A glutamate on a loop of the target, a YafQ family toxin from a gammaproteobacterial type II toxin-antitoxin system, meets both CDR2 and CDR3 of the starting nanobody. Beside it is a hydrophobic patch bordered by more acidic residues. All structures and binding effects here are computed predictions, not bench measurements.

Target: MRRSCSRTSAYDVPAGRTHRFKKDVALARRRGKDLSKLRHILERLIAEEPLSDRHRDHPLIGDDVGRSECRVEPDWLLLYKLEGEDIIFERTGPHADLFR

Starting nanobody: QVQLQESGGGLVQAGGSLRLSCAASGGTSSLGVMGWFRQAPGKEREFVAASSRSGRNTYYADSVRGRFTISRDNAKNTVYLEMNSLKPEDTAVYYCAAGTGLTRQALYESNVRFWGQGTQVTVSS

The predicted pose of the binder on its target:
């Protein structure tokens, strides 16, 4: 029942984070990015709260799986998708890392 | 692939009530925020109401706040708009809209991924 913070037990991944997302976050930390900015956005998405317009939450063009992109900073992106009841955070980082 | 089908429109007297339904079918597992827009003759289409995926957050245009209630039943993939205290100014084609994102921004008109065909609501004086 606690979709925004956790699922049902200590072993459930709250809001679902891919292995690659976790590596992306570690890389962002090594690059000196302010992870509190990312955390703020993840928390608002989990709560289904609006983001300010500067974050530009929008669907990816041509994406048949329902992926969305929003901007933590101008060249720091967050990719997520919806899968049934789950929210899956897939990737985060500069455009070049995510799309080559 | 995702299809949205509205129902429940019609003619009603001022002060009356109607309930619109919008049933989603097809690849619905990716659907997030859903809601309603309307377009009166000679006017631009305008936002009416939206419901977050869980139904926990709802949003309304100022012109309908307190009179309209949006709700959804995710087991049926259906969103509802209960319209009370209807006024002639509510006369419009009502469109169901759906996005694939989590935020109210996903239902900004330019971000809407799927539209219904529209259902006419006519409120007579």
């Amino acid at each position: 029942m606690r979709r925004s913070c956790s699922r049902t037990s200590a072993y459930d991944v709250p809001a679902g984070r891919t292995h690659r997302f976790k590596k992306d976050v570690a890389l962002a930390r090594r690059r000196g990015k302010d992870l509190s900015k990312l955390r703020h956005i993840l928390e608002r998405l989990i709560a289904e709260e609006p983001l300010s317009d500067r974050h530009r939450d929008h669907p990816l063009i041509g994406d048949d799986v329902g992926r969305s992109e929003c901007r933590v900073e101008p060249d720091w992106l967050l990719l997520y998708k919806l899968e049934g009841e789950d929210i899956i955070f897939e990737r985060t980082g500069p455009h070049a890392d995510l799309f080559r | 692939q995702v299809q949205l089908q509205e129902s429940g429109g019609g003619l009603v007297q001022a002060g009356g009530s109607l309930r619109l339904s919008c049933a989603a079918s097809g690849g619905t597992s990716s659907l997030g925020v859903m809601g309603w827009f309307r377009q009166a003759p000679g006017k631009e289409r305008e936002f009416v109401a939206a419901s977050s995926r869980s139904g926990r957050n709802t949003y309304y245009a100022d012109s309908v706040r307190g009179r309209f209630t949006i709700s959804r039943d995710n087991a049926k993939n259906t969103v509802y708009l209960e319209m009370n205290s209807l006024k002639p100014e509510d006369t419009a084609v009502y469109y169901c809209a759906a996005g694939t994102g989590l935020t109210r921004q996903a239902l900004y008109e330019s971000n809407v991924r799927f539209w219904g065909q529209g259902t006419q609501v006519t409120v007579s004086s």

Numbering is sequential along each chain, with no antibody scheme. That glutamate is E48, and the patch comprises the target's L45, Y80, L82 and I87. Each step mutates the parent sequence, meaning the best design so far.

## Step 1: T100→V

Binder T100, in CDR3, rests against target G66. The valine variant is a better predicted binder and becomes the parent sequence. V100 keeps that contact and adds a backbone hydrogen bond to target S68, while binder Y108 settles against target D53. Swapping a hydroxyl for a methyl preserves the branched shape and may let the loop sit more snugly.

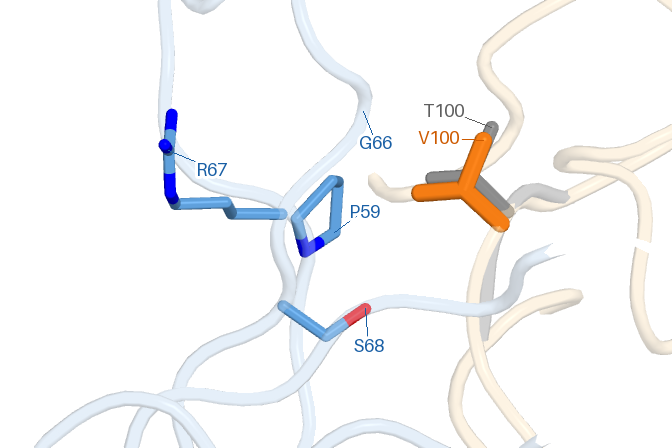
T100→V near target G66 and S68, with the old side chain gray, the new one orange and target residues blue. These views use one predicted model apiece and draw its polar contacts as dashes; only those that persist from model to model count as bonds in the text.

## Step 2: S30→R

In CDR1, S30 only grazes target L82. Arginine ranks about level with it, so serine stays. R30 reaches the backbone of target D64 with a hydrogen bond, but an exposed bond from a flexible side chain probably gains little over bonding to water.

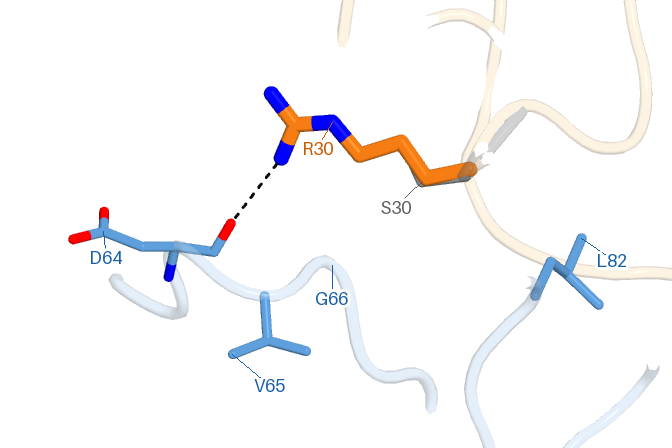
S30→R with target D64, V65, G66 and L82.

## Step 3: S54→H, N57→H, V100→N

In CDR2, S54 hydrogen-bonds to target E48 and N57 to that residue's backbone, while CDR3's V100 touches target G66. The triple mutant scores far below the parent sequence.

H54 still bonds to E48 and adds contacts with target V13 and E85, and H57 shifts to target E49. N100 loses the S68 bond, and binder R53 loses its bond to the E85 backbone. The new contacts may come at the cost of loop fit, but no single mutation can be blamed.

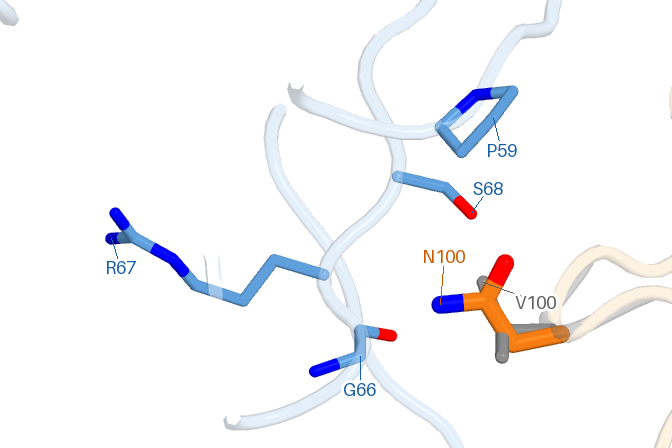
V100→N with target P59, G66, R67 and S68.

## Step 4: V100→E

Valine here lies against target G66 and bonds through its backbone to S68. Glutamate underperforms it in silico. The S68 bond survives, but the G66 contact goes. Binder L102 gains contact with target E48, while binder Y108 and R113 stop packing against target D53 and P59. A longer, negative side chain probably suits this acidic surface poorly.

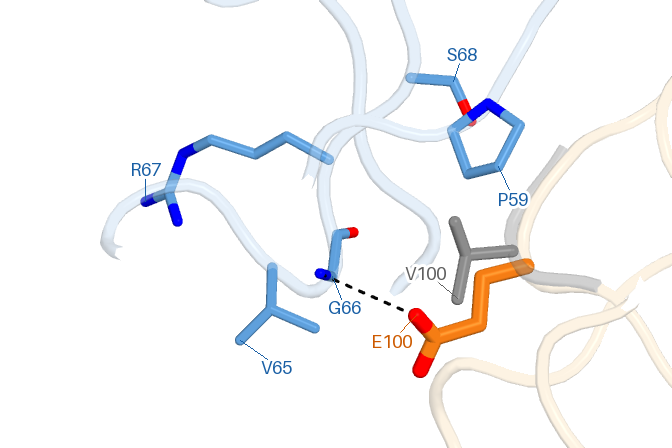
V100→E with target P59, V65, G66, R67 and S68.

## Step 5: S30→T

Binder S30, with its faint contact to target L82, gains a methyl group. The ranking hardly moves, and the mutation is dropped. T30 merely brushes target V65 and L82, and binder Y108 loses its packing against D53. Position 30 seems too peripheral for so small a change to matter.

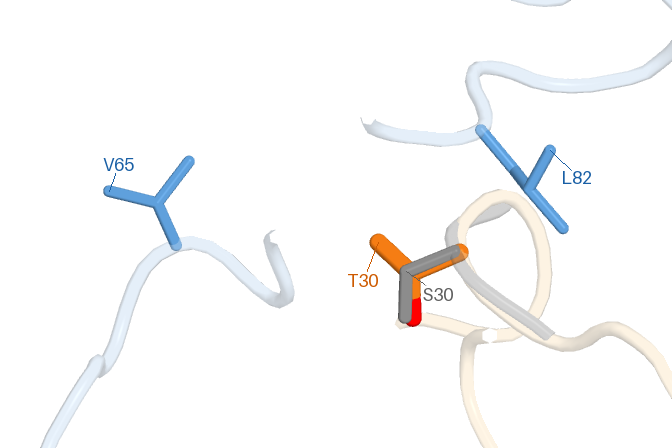
S30→T beside target V65 and L82.

## Step 6: S30→M, S52→R, A106→Y

Binder S52 in CDR2 hydrogen-bonds to target E48, while S30 and CDR3's A106 skim target L82 and D57, respectively. Together the mutations give a far poorer predicted binder. No reliable pose emerges, so there are no new contacts to read. Arginine may be too large for the space serine occupies beside E48, though all three side chains grow.

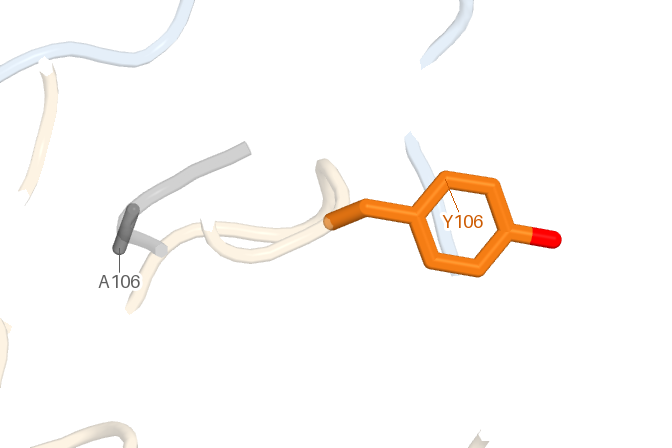
A106→Y laid onto the earlier design's pose, with no target residue near enough to draw.

## Step 7: S29→F

S29 in CDR1 forms a backbone-to-backbone hydrogen bond with target G84. The phenylalanine variant scores about even with the parent sequence, which stays. F29 finds no lasting contact, and binder V100 loses its S68 bond. Neither bond appears essential.

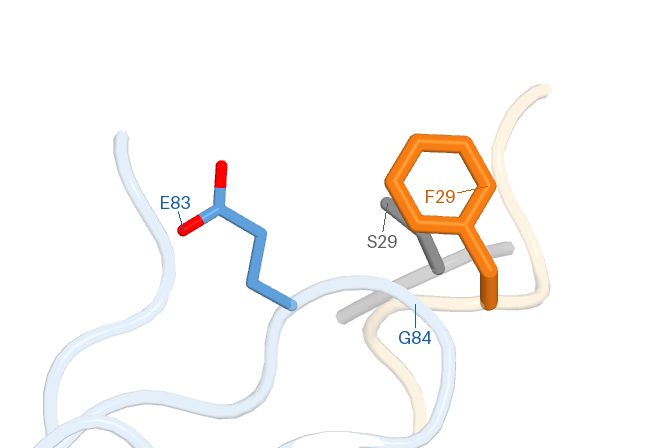
S29→F near target E83 and G84.

## Step 8: Q105→R, Y108→T, R113→A

All three sit in CDR3. Q105 lies against target D57 and bonds to the backbone of target L51, S52 and D57. Y108 both touches and hydrogen-bonds to target D53, and R113 leans on target P59.

This variant ranks far lower, and its placement on the target is uncertain. Disturbing so much of the loop's contact surface at once is the likely cause, but the individual costs cannot be separated.

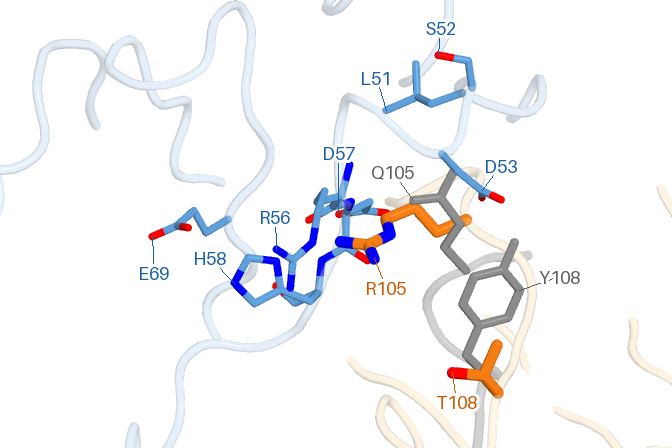
Q105→R and Y108→T laid onto the earlier design's pose, near target L51, S52, D53 and D57.

## Step 9: Y59→E

Y59 in CDR2 makes only glancing contact with target E48 and P50. Predicted binding is essentially unchanged, and tyrosine stays. E59 has no persistent partner, and binder R53 loses a salt bridge to E48. The new charge probably sits far enough into solvent to be tolerated.

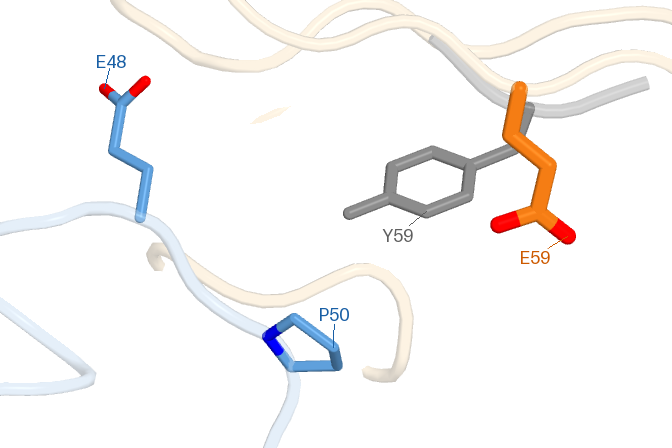
Y59→E with target E48 and P50.

## Step 10: L102→R

CDR3's L102 sits on the target's hydrophobic patch of L45, Y80, L82 and I87, with a backbone hydrogen bond to Y80. Arginine outperforms leucine in silico and is carried forward.

R102 retains the Y80 bond and the packing with L45, Y80 and I87. It also lies along target E48 and hydrogen-bonds to the backbone of L45 and I46, at a helix end. Binder R53 rearranges, leaving L82 for G84 and moving its salt bridge from E48 to E85. Arginine's hydrocarbon stem can apparently stand in for leucine, while its positive tip suits the nearby carbonyls and acids.

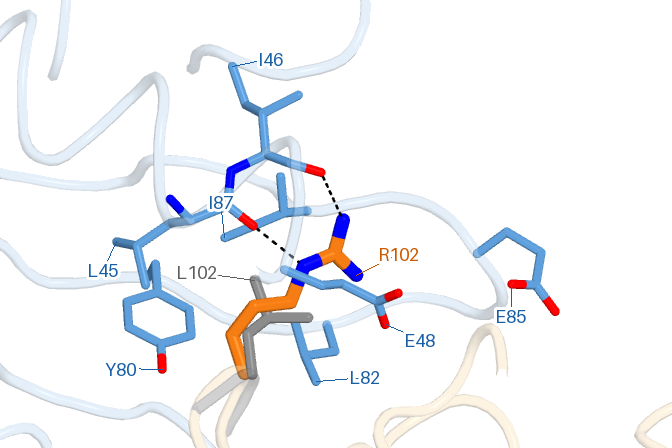
L102→R among target L45, I46, E48, Y80, L82 and I87.

## Step 11: V33→I, V100→T, Q105→S

V33 in CDR1 has no consistent target contact, V100 touches target G66, and Q105 bonds to the backbone of target L51, S52 and D57. The combination is a poorer predicted binder.

I33 remains out of contact and T100 still meets G66, but S105 keeps only the D57 backbone bond. Binder Y108 and N111 also lose packing against target D53 and H58. Serine's shorter reach is a plausible cause, though it is not tested alone.

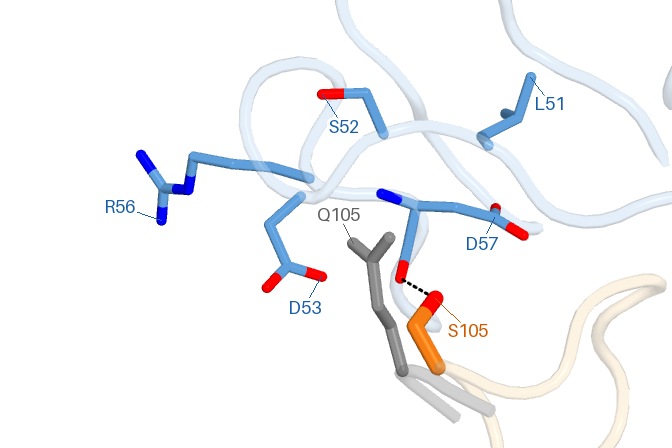
Q105→S with target L51, S52, D53, R56 and D57.

## Step 12: S29→N

Binder S29 pairs with target G84 through its main chain. Asparagine ranks neither higher nor lower and is not kept. N29 preserves the pairing, adds a bond to the G84 backbone and touches target E83. Extra contacts on this rim seem to be worth little.

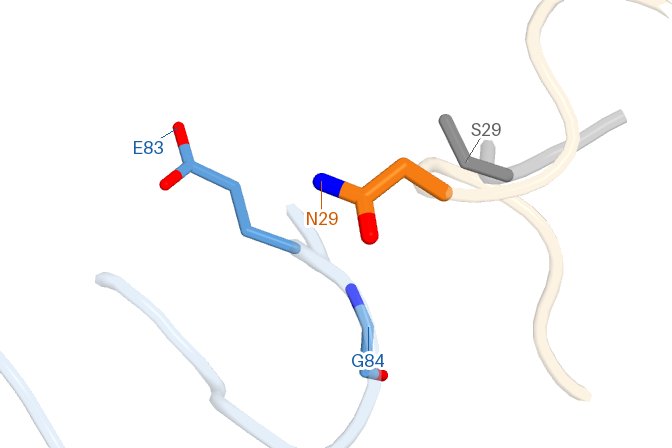
S29→N beside target E83 and G84.

## Step 13: V100→T, A106→H, R113→K

In CDR3, V100 contacts target G66, A106 has no stable partner, and R113 rests on target P59. The variant scores above the parent sequence and replaces it.

H106 hydrogen-bonds to target D57 and Y80 and nestles against D57, H58 and P59. K113 keeps the P59 contact, while the restored T100 touches its surroundings only lightly. Histidine, a ring that can both pack and hydrogen-bond, is the likeliest contributor, but the gain belongs to the three mutations together.

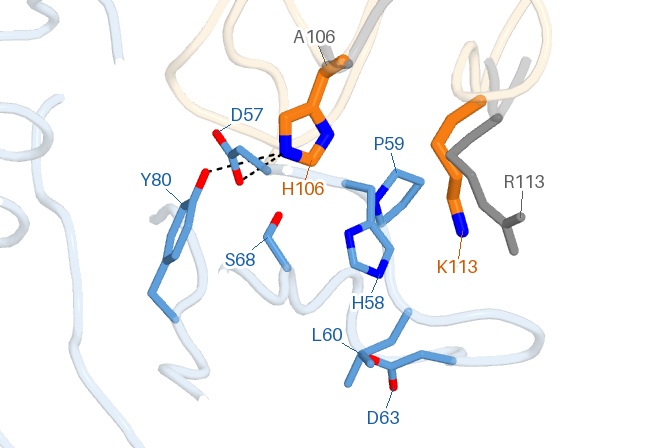
A106→H and R113→K with target D57, H58, P59 and Y80.

## Step 14: G32→K

G32 in CDR1 just skirts target L82. With lysine there, the design ranks far lower and has no dependable pose. There may be no room for a long side chain, or the loop may need glycine's backbone freedom.

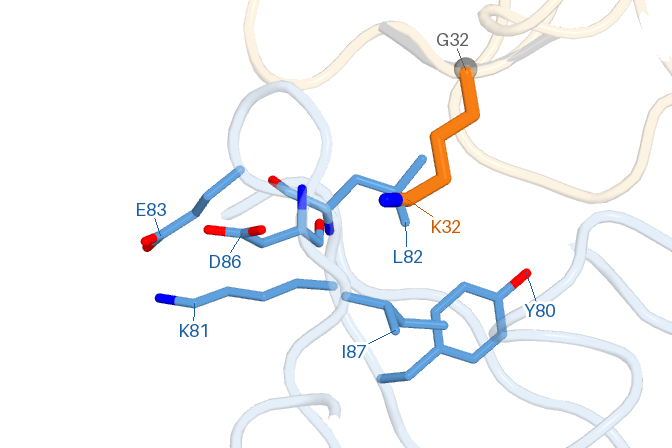
G32→K laid onto the earlier design's pose, near target Y80, K81, L82 and I87.

## Step 15: S52→K, R102→F, K113→Y

Binder S52 touches target E48, and K113 touches target P59. R102 covers the hydrophobic patch, bonds to the L45 backbone and, in this parent sequence, forms a salt bridge with E48.

The mutant underperforms by a wide margin in silico, and no convincing complex is found. Phenylalanine cannot supply arginine's polar contacts, and lysine may crowd position 52, as suspected for arginine in step 6. Neither explanation is isolated.

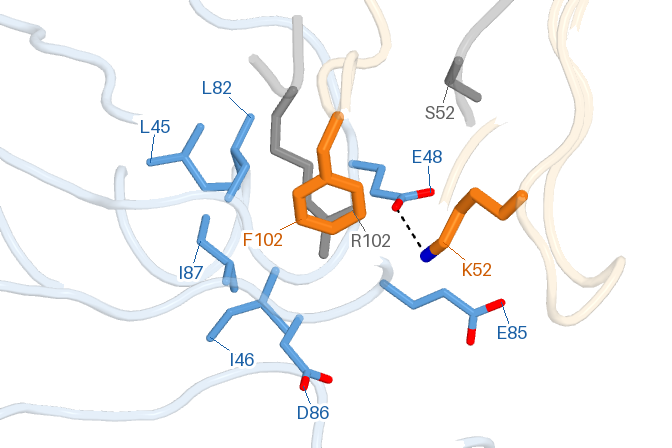
R102→F and S52→K with target L45, I46, E48, L82 and I87.

## Step 16: T103→M

T103 in CDR3 fits against target L51 and D57 and hydrogen-bonds to D57. Methionine makes a far poorer predicted binder, with no trustworthy pose. It removes the hydroxyl and adds length, so a lost bond and crowding could both contribute.

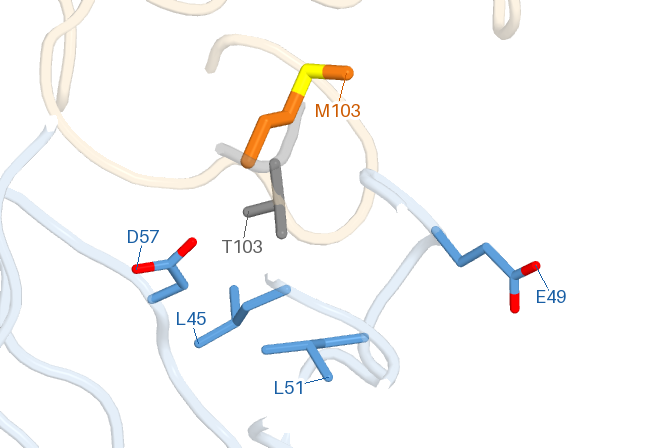
T103→M laid onto the earlier design's pose, with target L45, E49, L51 and D57.

## What the predictions favor

The best design comes from step 13 and ranks far above the start, with a confidently modelled interface. It carries L102→R, A106→H and R113→K, with position 100 back at threonine.

Final nanobody: QVQLQESGGGLVQAGGSLRLSCAASGGTSSLGVMGWFRQAPGKEREFVAASSRSGRNTYYADSVRGRFTISRDNAKNTVYLEMNSLKPEDTAVYYCAAGTGRTRQHLYESNVKFWGQGTQVTVSS

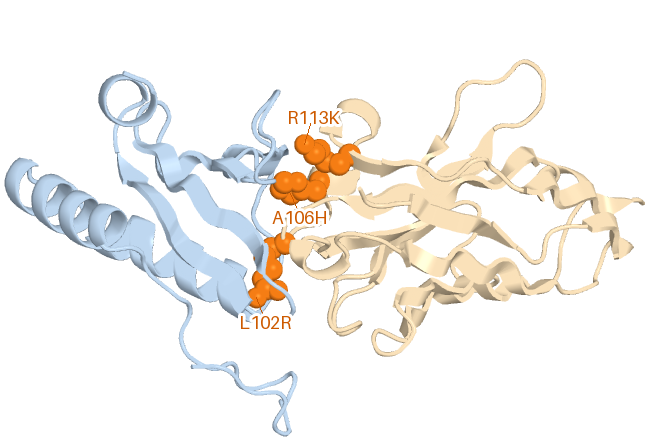
The final complex, with the target pale blue, the binder pale orange and side chains that differ from the start as orange spheres.

The predictions favor an interface carried by CDR3. Arginine at binder position 102 covers the hydrophobic patch while engaging target E48, and a small hydroxyl-bearing residue at 103 meets target D57. Q105 and H106 supply longer polar reach around D57, and Y108 bonds to target D53, though these three are only ever changed in combination. In CDR2, small serines at 52 and 54 flank E48, and R53 pairs with target E85.

Binder positions 29, 30 and 59 tolerate the single mutations tried but gain nothing. Avoid glutamate at 100, methionine at 103 and lysine at 32, and be wary of long side chains at 52. Despite the acidic surface, added positive charge is predicted to help only where the side chain also fits.